Arginine is the signature residue of this site on the VTC domain-containing protein from Bacteroidota. It recurs, along with lysine, across a set of strands bordered by helices, loops and hydrophobic side chains. The binder was a 118-residue nanobody (VHH), numbered here sequentially along its chain. All structures were computed, and every statement about binding is a prediction drawn from a modeled interface rather than a measurement.

Target sequence: MFINLPIEPQLSRFTPITLDEMEKVRLMNRIDTKFITNSTNWLHLLPCFGKDYLVQEVMGRRIASYHTIYYDTPHNAMYLAHHNGKKSREKIRIREYADTRQTFLEIKDKSNKGRTDKKRVLLPETRQVICPADNDFLSRHTLFETDELRPCLENYFERVTLVNRDKTERLTIDTNIRFRNLHTGREQSLPDLVIIELKQDGNCPSLARQLLADHHIHPGGFSKFCIGSVLTDPALKQNRFKPILIQINKTLNYELFS

Starting nanobody: EVQLVESGGGLVQPGGSLRLSCTASGMIDYIYDRGWYRQAPGNQRELAATIDTYGDPSYADSVKGRFTISRDKNTVYLQMNSLKPEDTAVYYCHLVKDLGDDLIRAYWGQGTQVTVSS

Structure prediction before any mutation:
Amino acid sequence: MFINLPIEPQLSRFTPITLDEMEKVRLMNRIDTKFITNSTNWLHLLPCFGKDYLVQEVMGRRIASYHTIYYDTPHNAMYLAHHNGKKSREKIRIREYADTRQTFLEIKDKSNKGRTDKKRVLLPETRQVICPADNDFLSRHTLFETDELRPCLENYFERVTLVNRDKTERLTIDTNIRFRNLHTGREQSLPDLVIIELKQDGNCPSLARQLLADHHIHPGGFSKFCIGSVLTDPALKQNRFKPILIQINKTLNYELFS
Amino acid sequence: EVQLVESGGGLVQPGGSLRLSCTASGMIDYIYDRGWYRQAPGNQRELAATIDTYGDPSYADSVKGRFTISRDKNTVYLQMNSLKPEDTAVYYCHLVKDLGDDLIRAYWGQGTQVTVSS
Repeated sequence: MFINLPIEPQLSRFTPITLDEMEKVRLMNRIDTKFITNSTNWLHLLPCFGKDYLVQEVMGRRIASYHTIYYDTPHNAMYLAHHNGKKSREKIRIREYADTRQTFLEIKDKSNKGRTDKKRVLLPETRQVICPADNDFLSRHTLFETDELRPCLENYFERVTLVNRDKTERLTIDTNIRFRNLHTGREQSLPDLVIIELKQDGNCPSLARQLLADHHIHPGGFSKFCIGSVLTDPALKQNRFKPILIQINKTLNYELFS
Repeated sequence: EVQLVESGGGLVQPGGSLRLSCTASGMIDYIYDRGWYRQAPGNQRELAATIDTYGDPSYADSVKGRFTISRDKNTVYLQMNSLKPEDTAVYYCHLVKDLGDDLIRAYWGQGTQVTVSS
């Protein structure tokens, strides 16, 4: 049984910010930091943001839902590039934005200069698979051939987005994180795991950074693709992910693997 | 919020030309791409043409060489030449905004009918 903490009453106390209002905000000199924590700690932290933060509301909802299918080669080329720390690496995914019922095929490409480039194409509402109609898009944006790509990992999560009133920082808080491996058939749910990503203007003080530190929430790198793959496929090489897996076990106070 | 208004559809004889327009109101920064999908009766909606933020077009194989997509501020155009009966469909303008951090949204127009018939 998965226990979802009821955060909606607490979220209703926040002033909303609309997507249109978000379009008028631009962060300069941006610093991005990821953190992990558990649901109990997050529930205690959430009210501390109080009147200083706005909650994103889209189509009347303050909690957004995401469904993702990751693609890789049969020999896990993209997974291995990430695991081995290659500076030039890609992710290819189909992601549904459930609140708007919109689905995109996305290629996220990180270059050896650290620059991230993301390419997208909108898919018909009912399609969640790569098909021949996507060949022109794929051939333009990736060196992987379309007939090499197979769906490998399915992911679901929910997201709350907070913005401070000065619009110098944003937080995304991902909860209800679930994985299904499309090769092994193994599933893994992480109902108590909370991932926070703080995006801040480096030239401004950060109340969010202070609040996270006060609650003993420390930075931790987390890739849903990589960790979801490791947790659902025991045959994968995983030695370089051992520190973050240990941090997750410690954060959740139970053993997800042995 | 973005509203998309298409115009330029209609009835044309085979071999003829039409120019579709789609004007966005309320539009500001962060446009990732724009373009046209089409849907013939009984078929799924399919991509006809897109143009990205850098001005790079992409076309479905069935229209390549005959259709040309272009843009001007808040308006995207589809020049359709050498029209065939198979081009008969409702043409939908689309626009994608990407605000970063997985804040991405697509918008659709109401559609404009194109009919290619003698």

Each design made replacements in the best nanobody so far, called the parent, and was compared with it.

## Design 1: positions 32 and 98

The first design was Tyr32→Met/Asp98→Leu. In CDR1, Tyr32 had rested against target Lys119 and Arg120 and hydrogen-bonded to the Arg120 backbone. In CDR3, Asp98 had formed a salt bridge with the same arginine.

Predicted affinity fell sharply, and the starting nanobody remained the parent. No reliable pose emerged. Both new side chains were nonpolar, so lost polar bonding to Arg120 was a plausible cause, though neither replacement could be singled out.

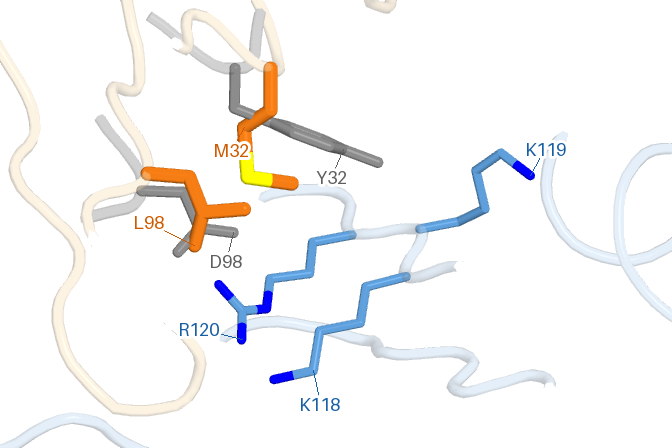
Tyr32→Met/Asp98→Leu near Lys118, Lys119 and Arg120, with old side chains in gray, new ones in orange and target residues in blue. Throughout, dashed lines are the polar contacts of just the one model drawn; the text goes by what most predictions agree on, which may be fewer bonds.

## Design 2: positions 34 and 106

Arg34→Met/Ala106→Asn paired a CDR1 residue that had no stable target contact with a CDR3 alanine that touched target Gln102 and Leu122, its backbone hydrogen-bonding to Gln102.

The predicted effect was strongly positive, and this became the parent. Asn106 hydrogen-bonded to Gln102, while Met34 stayed out of contact. Elsewhere, binder Asp52 gained a salt bridge to target Lys119, and binder Glu1 and Tyr30 lost their contacts. The pairing of two amides may have helped, as may shedding a positive charge near a basic site, but the two were not tested apart.

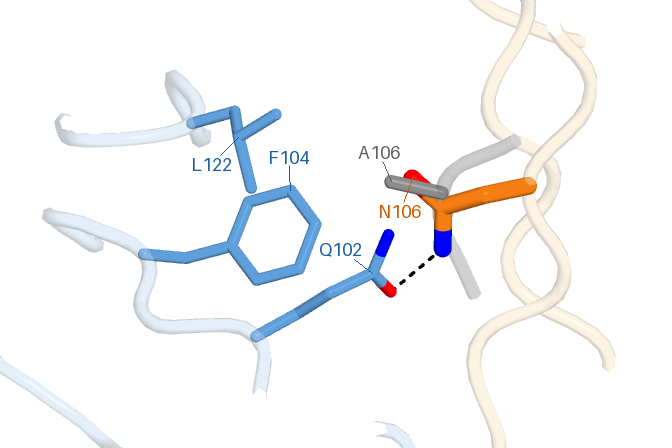
Ala106→Asn with target Gln102, Phe104 and Leu122.

## Design 3: position 104

Ile104→Leu changed a CDR3 residue lying against target Tyr97, Phe104 and Arg120.

Predicted affinity rose, and the leucine was carried forward. It touched the same residues, so the contacts did not explain the gain. Branching farther from the backbone may simply have fitted the aromatic patch better.

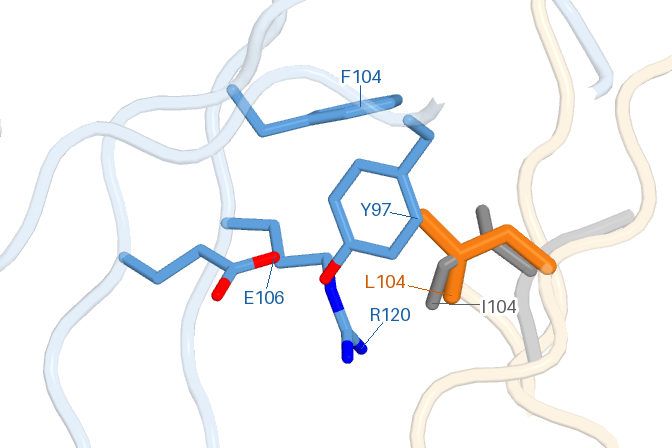
Ile104→Leu among target Tyr97, Phe104, Glu106 and Arg120.

## Design 4: position 98

Asp98→Tyr replaced an aspartate that, in the current parent, formed salt bridges with target Lys118 and Arg120.

This brought a steep fall in predicted affinity, and the parent stayed. The model found no dependable placement for the nanobody. As a lone replacement, it suggested that this basic spot needed a compact acid, which a bulky neutral ring could not imitate.

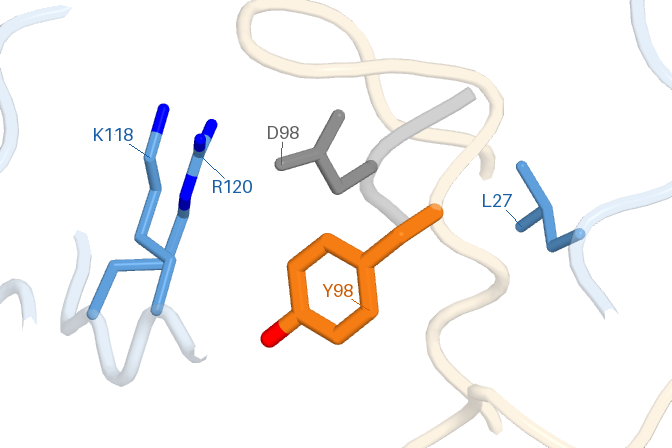
Asp98→Tyr near target Leu27, Lys118 and Arg120.

## Design 5: positions 101 and 106

Asp101→Gln/Asn106→Arg altered CDR3 twice. Asp101 had salt-bridged to target Arg170 and Lys199, touched Thr172 and hydrogen-bonded through its backbone to Arg159. Asn106 had bonded to target Gln102.

The predicted effect was strongly negative, and both were discarded. With no trustworthy pose, the cause remained uncertain. Glutamine may have been too long for its place, or arginine may have brought unwelcome bulk and charge to a basic surface.

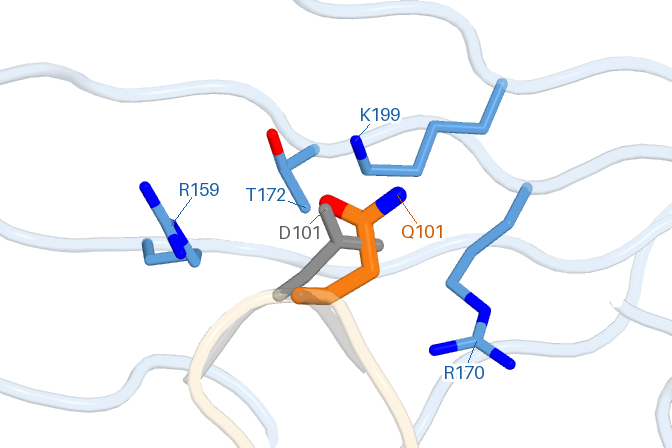
Asp101→Gln near target Arg159, Arg170, Thr172 and Lys199.

## Design 6: positions 98, 103 and 105

Next came Asp98→Glu/Leu103→Ile/Arg105→Gln, all in CDR3. Asp98 had paired with target Lys118 and Arg120, and Leu103 had nestled against Leu19, Met22 and Gln56. Arg105 had touched target Leu19 and salt-bridged to Asp20 and Glu23.

Predicted affinity dropped far below that of the parent, which was retained. The complex could not be modeled with confidence. Glutamate preserved the charge at position 98, so length might have mattered there, but either of the other replacements could have contributed.

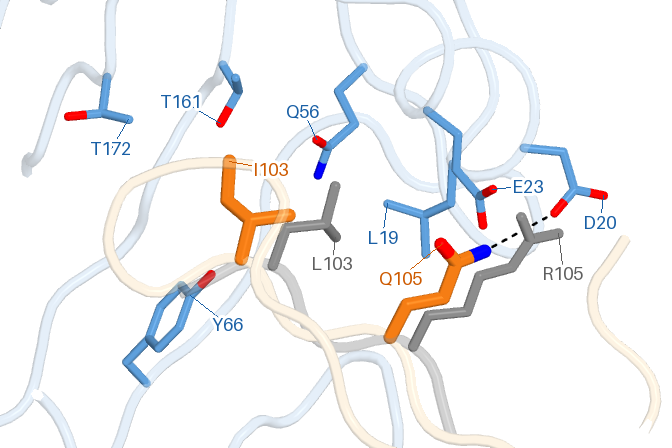
Leu103→Ile/Arg105→Gln with target residues including Leu19, Asp20, Glu23 and Gln56.

## Design 7: positions 30, 32 and 103

Tyr30→Arg/Tyr32→Asn/Leu103→Ile replaced two CDR1 tyrosines that no longer held steady contacts, along with the leucine beside target Leu19, Met22 and Gln56.

The predicted effect was positive, making this the new parent. The pose shifted. Binder Arg30 hydrogen-bonded to the backbone of target Glu23, despite sitting near the like-charged Arg26. Asn32 bonded to the backbone of target Arg120, and Ile103 met Gln56 and Arg170. Framework Leu47 moved from target Val121 to Leu122 and Pro124. Re-engaging CDR1 may have driven the gain, although no replacement was isolated.

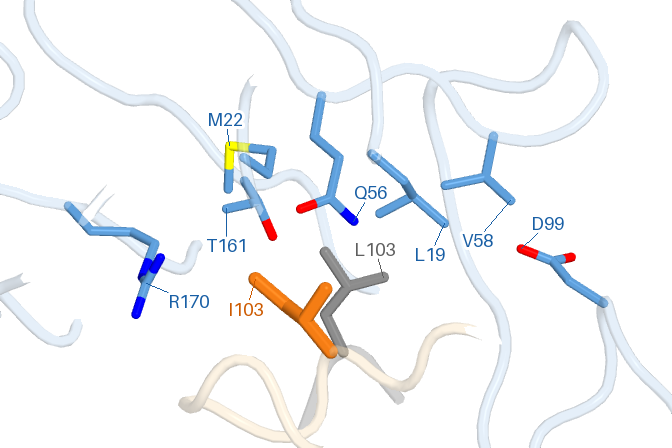
Leu103→Ile with target residues including Leu19, Met22, Gln56 and Arg170.

## Design 8: position 105

Arg105→Ser shortened the residue that lay against target Leu19 and formed salt bridges with Asp20 and Glu23.

Predicted affinity held level, and the parent was kept. Serine retained only the Leu19 contact, while binder Tyr107 picked up a hydrogen bond to Asp20. The salt bridges apparently added little overall. With Ile103 also tolerated, Asp98→Glu became the likeliest cause of the fall in design 6.

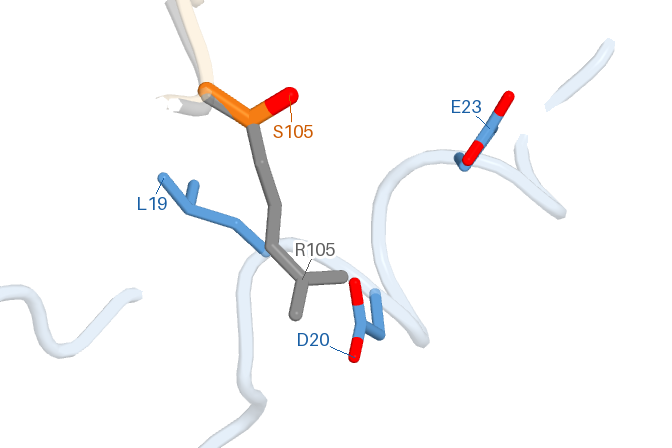
Arg105→Ser beside target Leu19, Asp20 and Glu23.

## Design 9: position 52

Asp52→Thr changed a CDR2 residue that by now only grazed target Arg120, Val121 and Phe137.

A rise in predicted affinity followed, and threonine joined the parent. It settled against Val121, although binder Asp33 lost a hydrogen bond to the target Leu122 backbone and binder Tyr54 let go of Arg140. Threonine's methyl group probably suited this hydrophobic spot better than an unpaired carboxylate had.

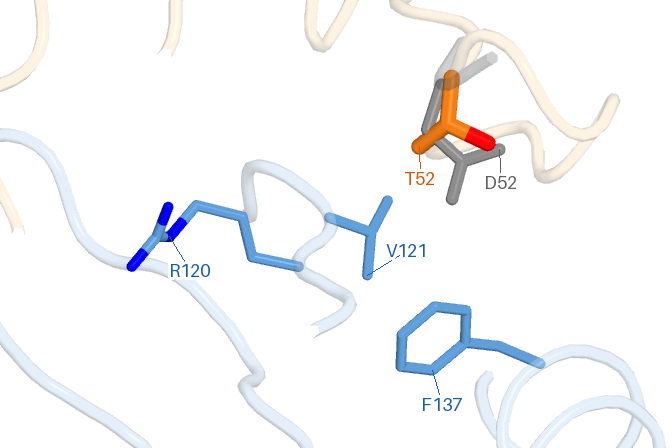
Asp52→Thr beside target Arg120, Val121 and Phe137.

## Design 10: position 54

Tyr54→Phe removed the hydroxyl from a CDR2 ring resting on target Lys119 and His141.

The predicted effect was neutral, so tyrosine stayed. Phenylalanine kept both contacts, suggesting that the ring did the work and the hydroxyl was dispensable.

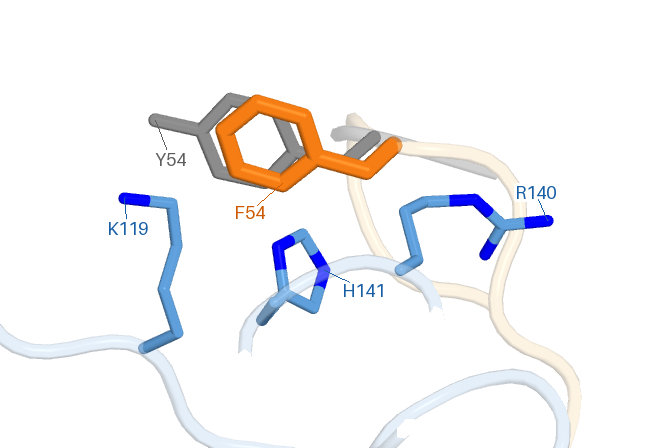
Tyr54→Phe with target Lys119, Arg140 and His141.

## Design 11: position 50

Thr50→Ser took a methyl group from a CDR2 residue in contact with target Leu122.

There was no appreciable change in predicted affinity, and the parent stood. Serine only brushed Leu122, so that small hydrophobic contact seemed to count for little.

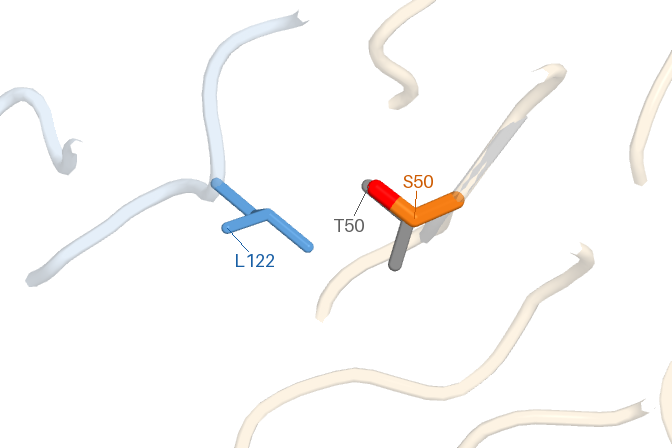
Thr50→Ser next to target Leu122.

## Design 12: position 99

Leu99→Phe enlarged a CDR3 side chain that sat against Met22 and Glu23 on a target helix.

Predicted affinity fell, and leucine was retained. Phenylalanine touched Leu19 and Glu23 but left Met22, and its backbone bonded to target Arg170. Binder Asp101 and Ile103 both stopped packing against that arginine. The rigid ring may have nudged the loop out of its better fit.

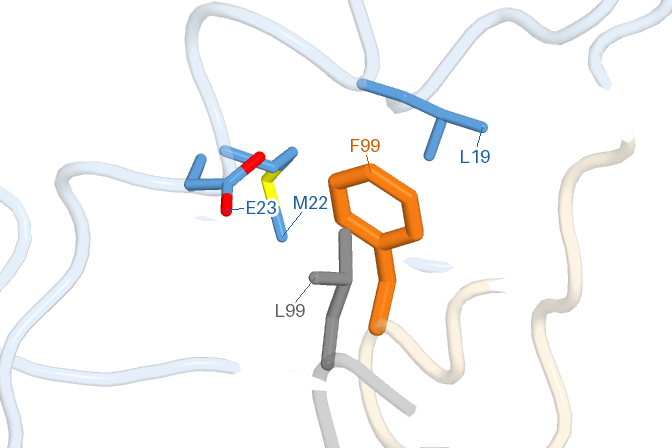
Leu99→Phe against target Leu19, Met22 and Glu23.

## Design 13: position 104

Leu104→Tyr returned to the residue facing target Tyr97, Phe104 and Arg120.

On balance the predicted effect was negligible, and the parent was unchanged. Tyrosine kept those contacts and added hydrogen bonds to target Glu106 and Lys118. However, binder Asn32 lost its hold on Arg120, and binder Asp102 lost its salt bridge to it. The patch seemed to have room for a ring, with gains and losses perhaps cancelling.

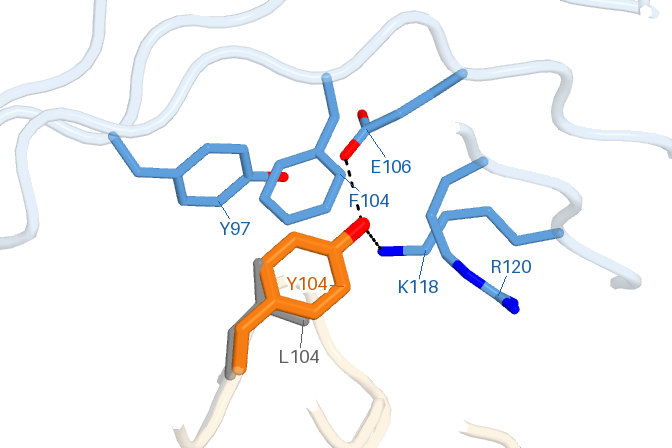
Leu104→Tyr among target Tyr97, Phe104, Glu106, Lys118 and Arg120.

## Design 14: positions 101 and 107

Asp101→Asn/Tyr107→Phe changed two CDR3 residues. Asp101 had salt-bridged to target Arg30, Arg170 and Lys199, and Tyr107 had hydrogen-bonded to target Glu23.

Predicted affinity stayed about the same, and neither was adopted. Asn101 hydrogen-bonded to Arg170, bonded through its backbone to Arg159 and lay against Thr172 and Lys199. Phe107 made only glancing contact with Glu23. Unless the two replacements offset each other, size and hydrogen bonding appeared to matter more than charge at position 101.

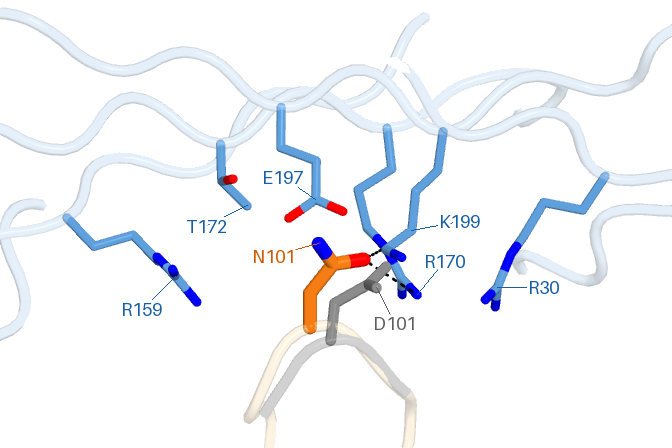
Asp101→Asn with target residues including Arg30, Arg159, Arg170 and Lys199.

## Design 15: positions 29, 55 and 59

Asp29→Pro/Gly55→Thr/Tyr59→Asp spanned CDR1 and CDR2. Asp29 had formed a salt bridge with target Arg26 while lying near the like-charged Glu23. Gly55 had just reached target Arg140, and Tyr59 had skimmed Pro124.

The result was a large fall in predicted affinity, and all three were dropped. The pose moved, none of the new residues held a stable contact, and binder Arg30 and Asn32 lost their hydrogen bonds to the target backbone. Adding a proline or removing a glycine could have distorted a loop, but the cause could not be assigned.

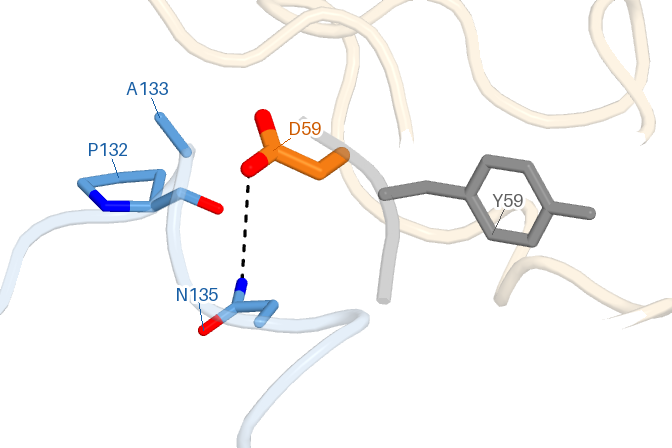
Tyr59→Asp near target Pro132, Ala133 and Asn135, with the old binder laid onto the new pose.

## The best design and what the target favored

Design 9 was the best overall, with a confidently modeled interface and predicted affinity far above the start. It carried Tyr30→Arg/Tyr32→Asn/Arg34→Met/Asp52→Thr/Leu103→Ile/Ile104→Leu/Ala106→Asn.

Final nanobody: EVQLVESGGGLVQPGGSLRLSCTASGMIDRINDMGWYRQAPGNQRELAATITTYGDPSYADSVKGRFTISRDKNTVYLQMNSLKPEDTAVYYCHLVKDLGDDILRNYWGQGTQVTVSS

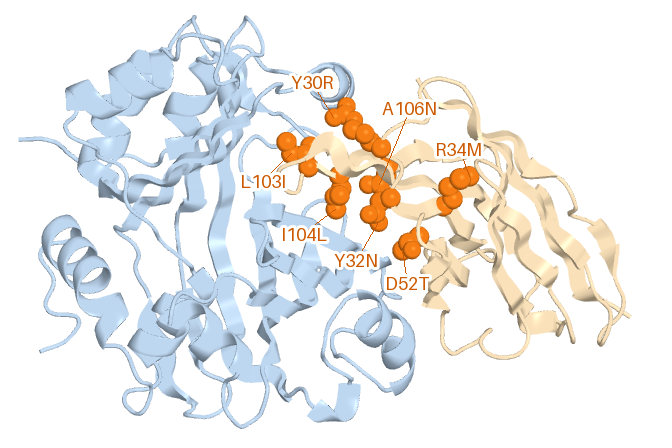
The final complex, with the target in pale blue, the binder in pale orange and side chains that differ from the start as orange spheres.

The predictions favored a CDR3 that placed short polar side chains among the target's basic residues. Binder Asp98, paired with target Arg120, was the clearest requirement, since every design that replaced it lost its pose. Binder position 101 accepted aspartate or asparagine. Binder Asp102 salt-bridged to target Arg93, Arg95, Lys118, Arg120 and Arg159 and looked central, though it was never varied.

Around this core, the models preferred binder Leu99 against the target helix, leucine or tyrosine at binder position 104 on the aromatic patch, and binder Thr52 against target Val121. Binder Arg30, Asn32 and Asn106 supplied hydrogen bonds, but were favored only as parts of combined changes. Binder positions 50, 54, 105 and 107 tolerated the smaller side chains tried.

The predictions argued against replacing binder Asp98, even by glutamate on less direct evidence, and against phenylalanine at position 99. They also disfavored Gln101 with Arg106, and Pro29 with Thr55 and Asp59, in the combinations tested.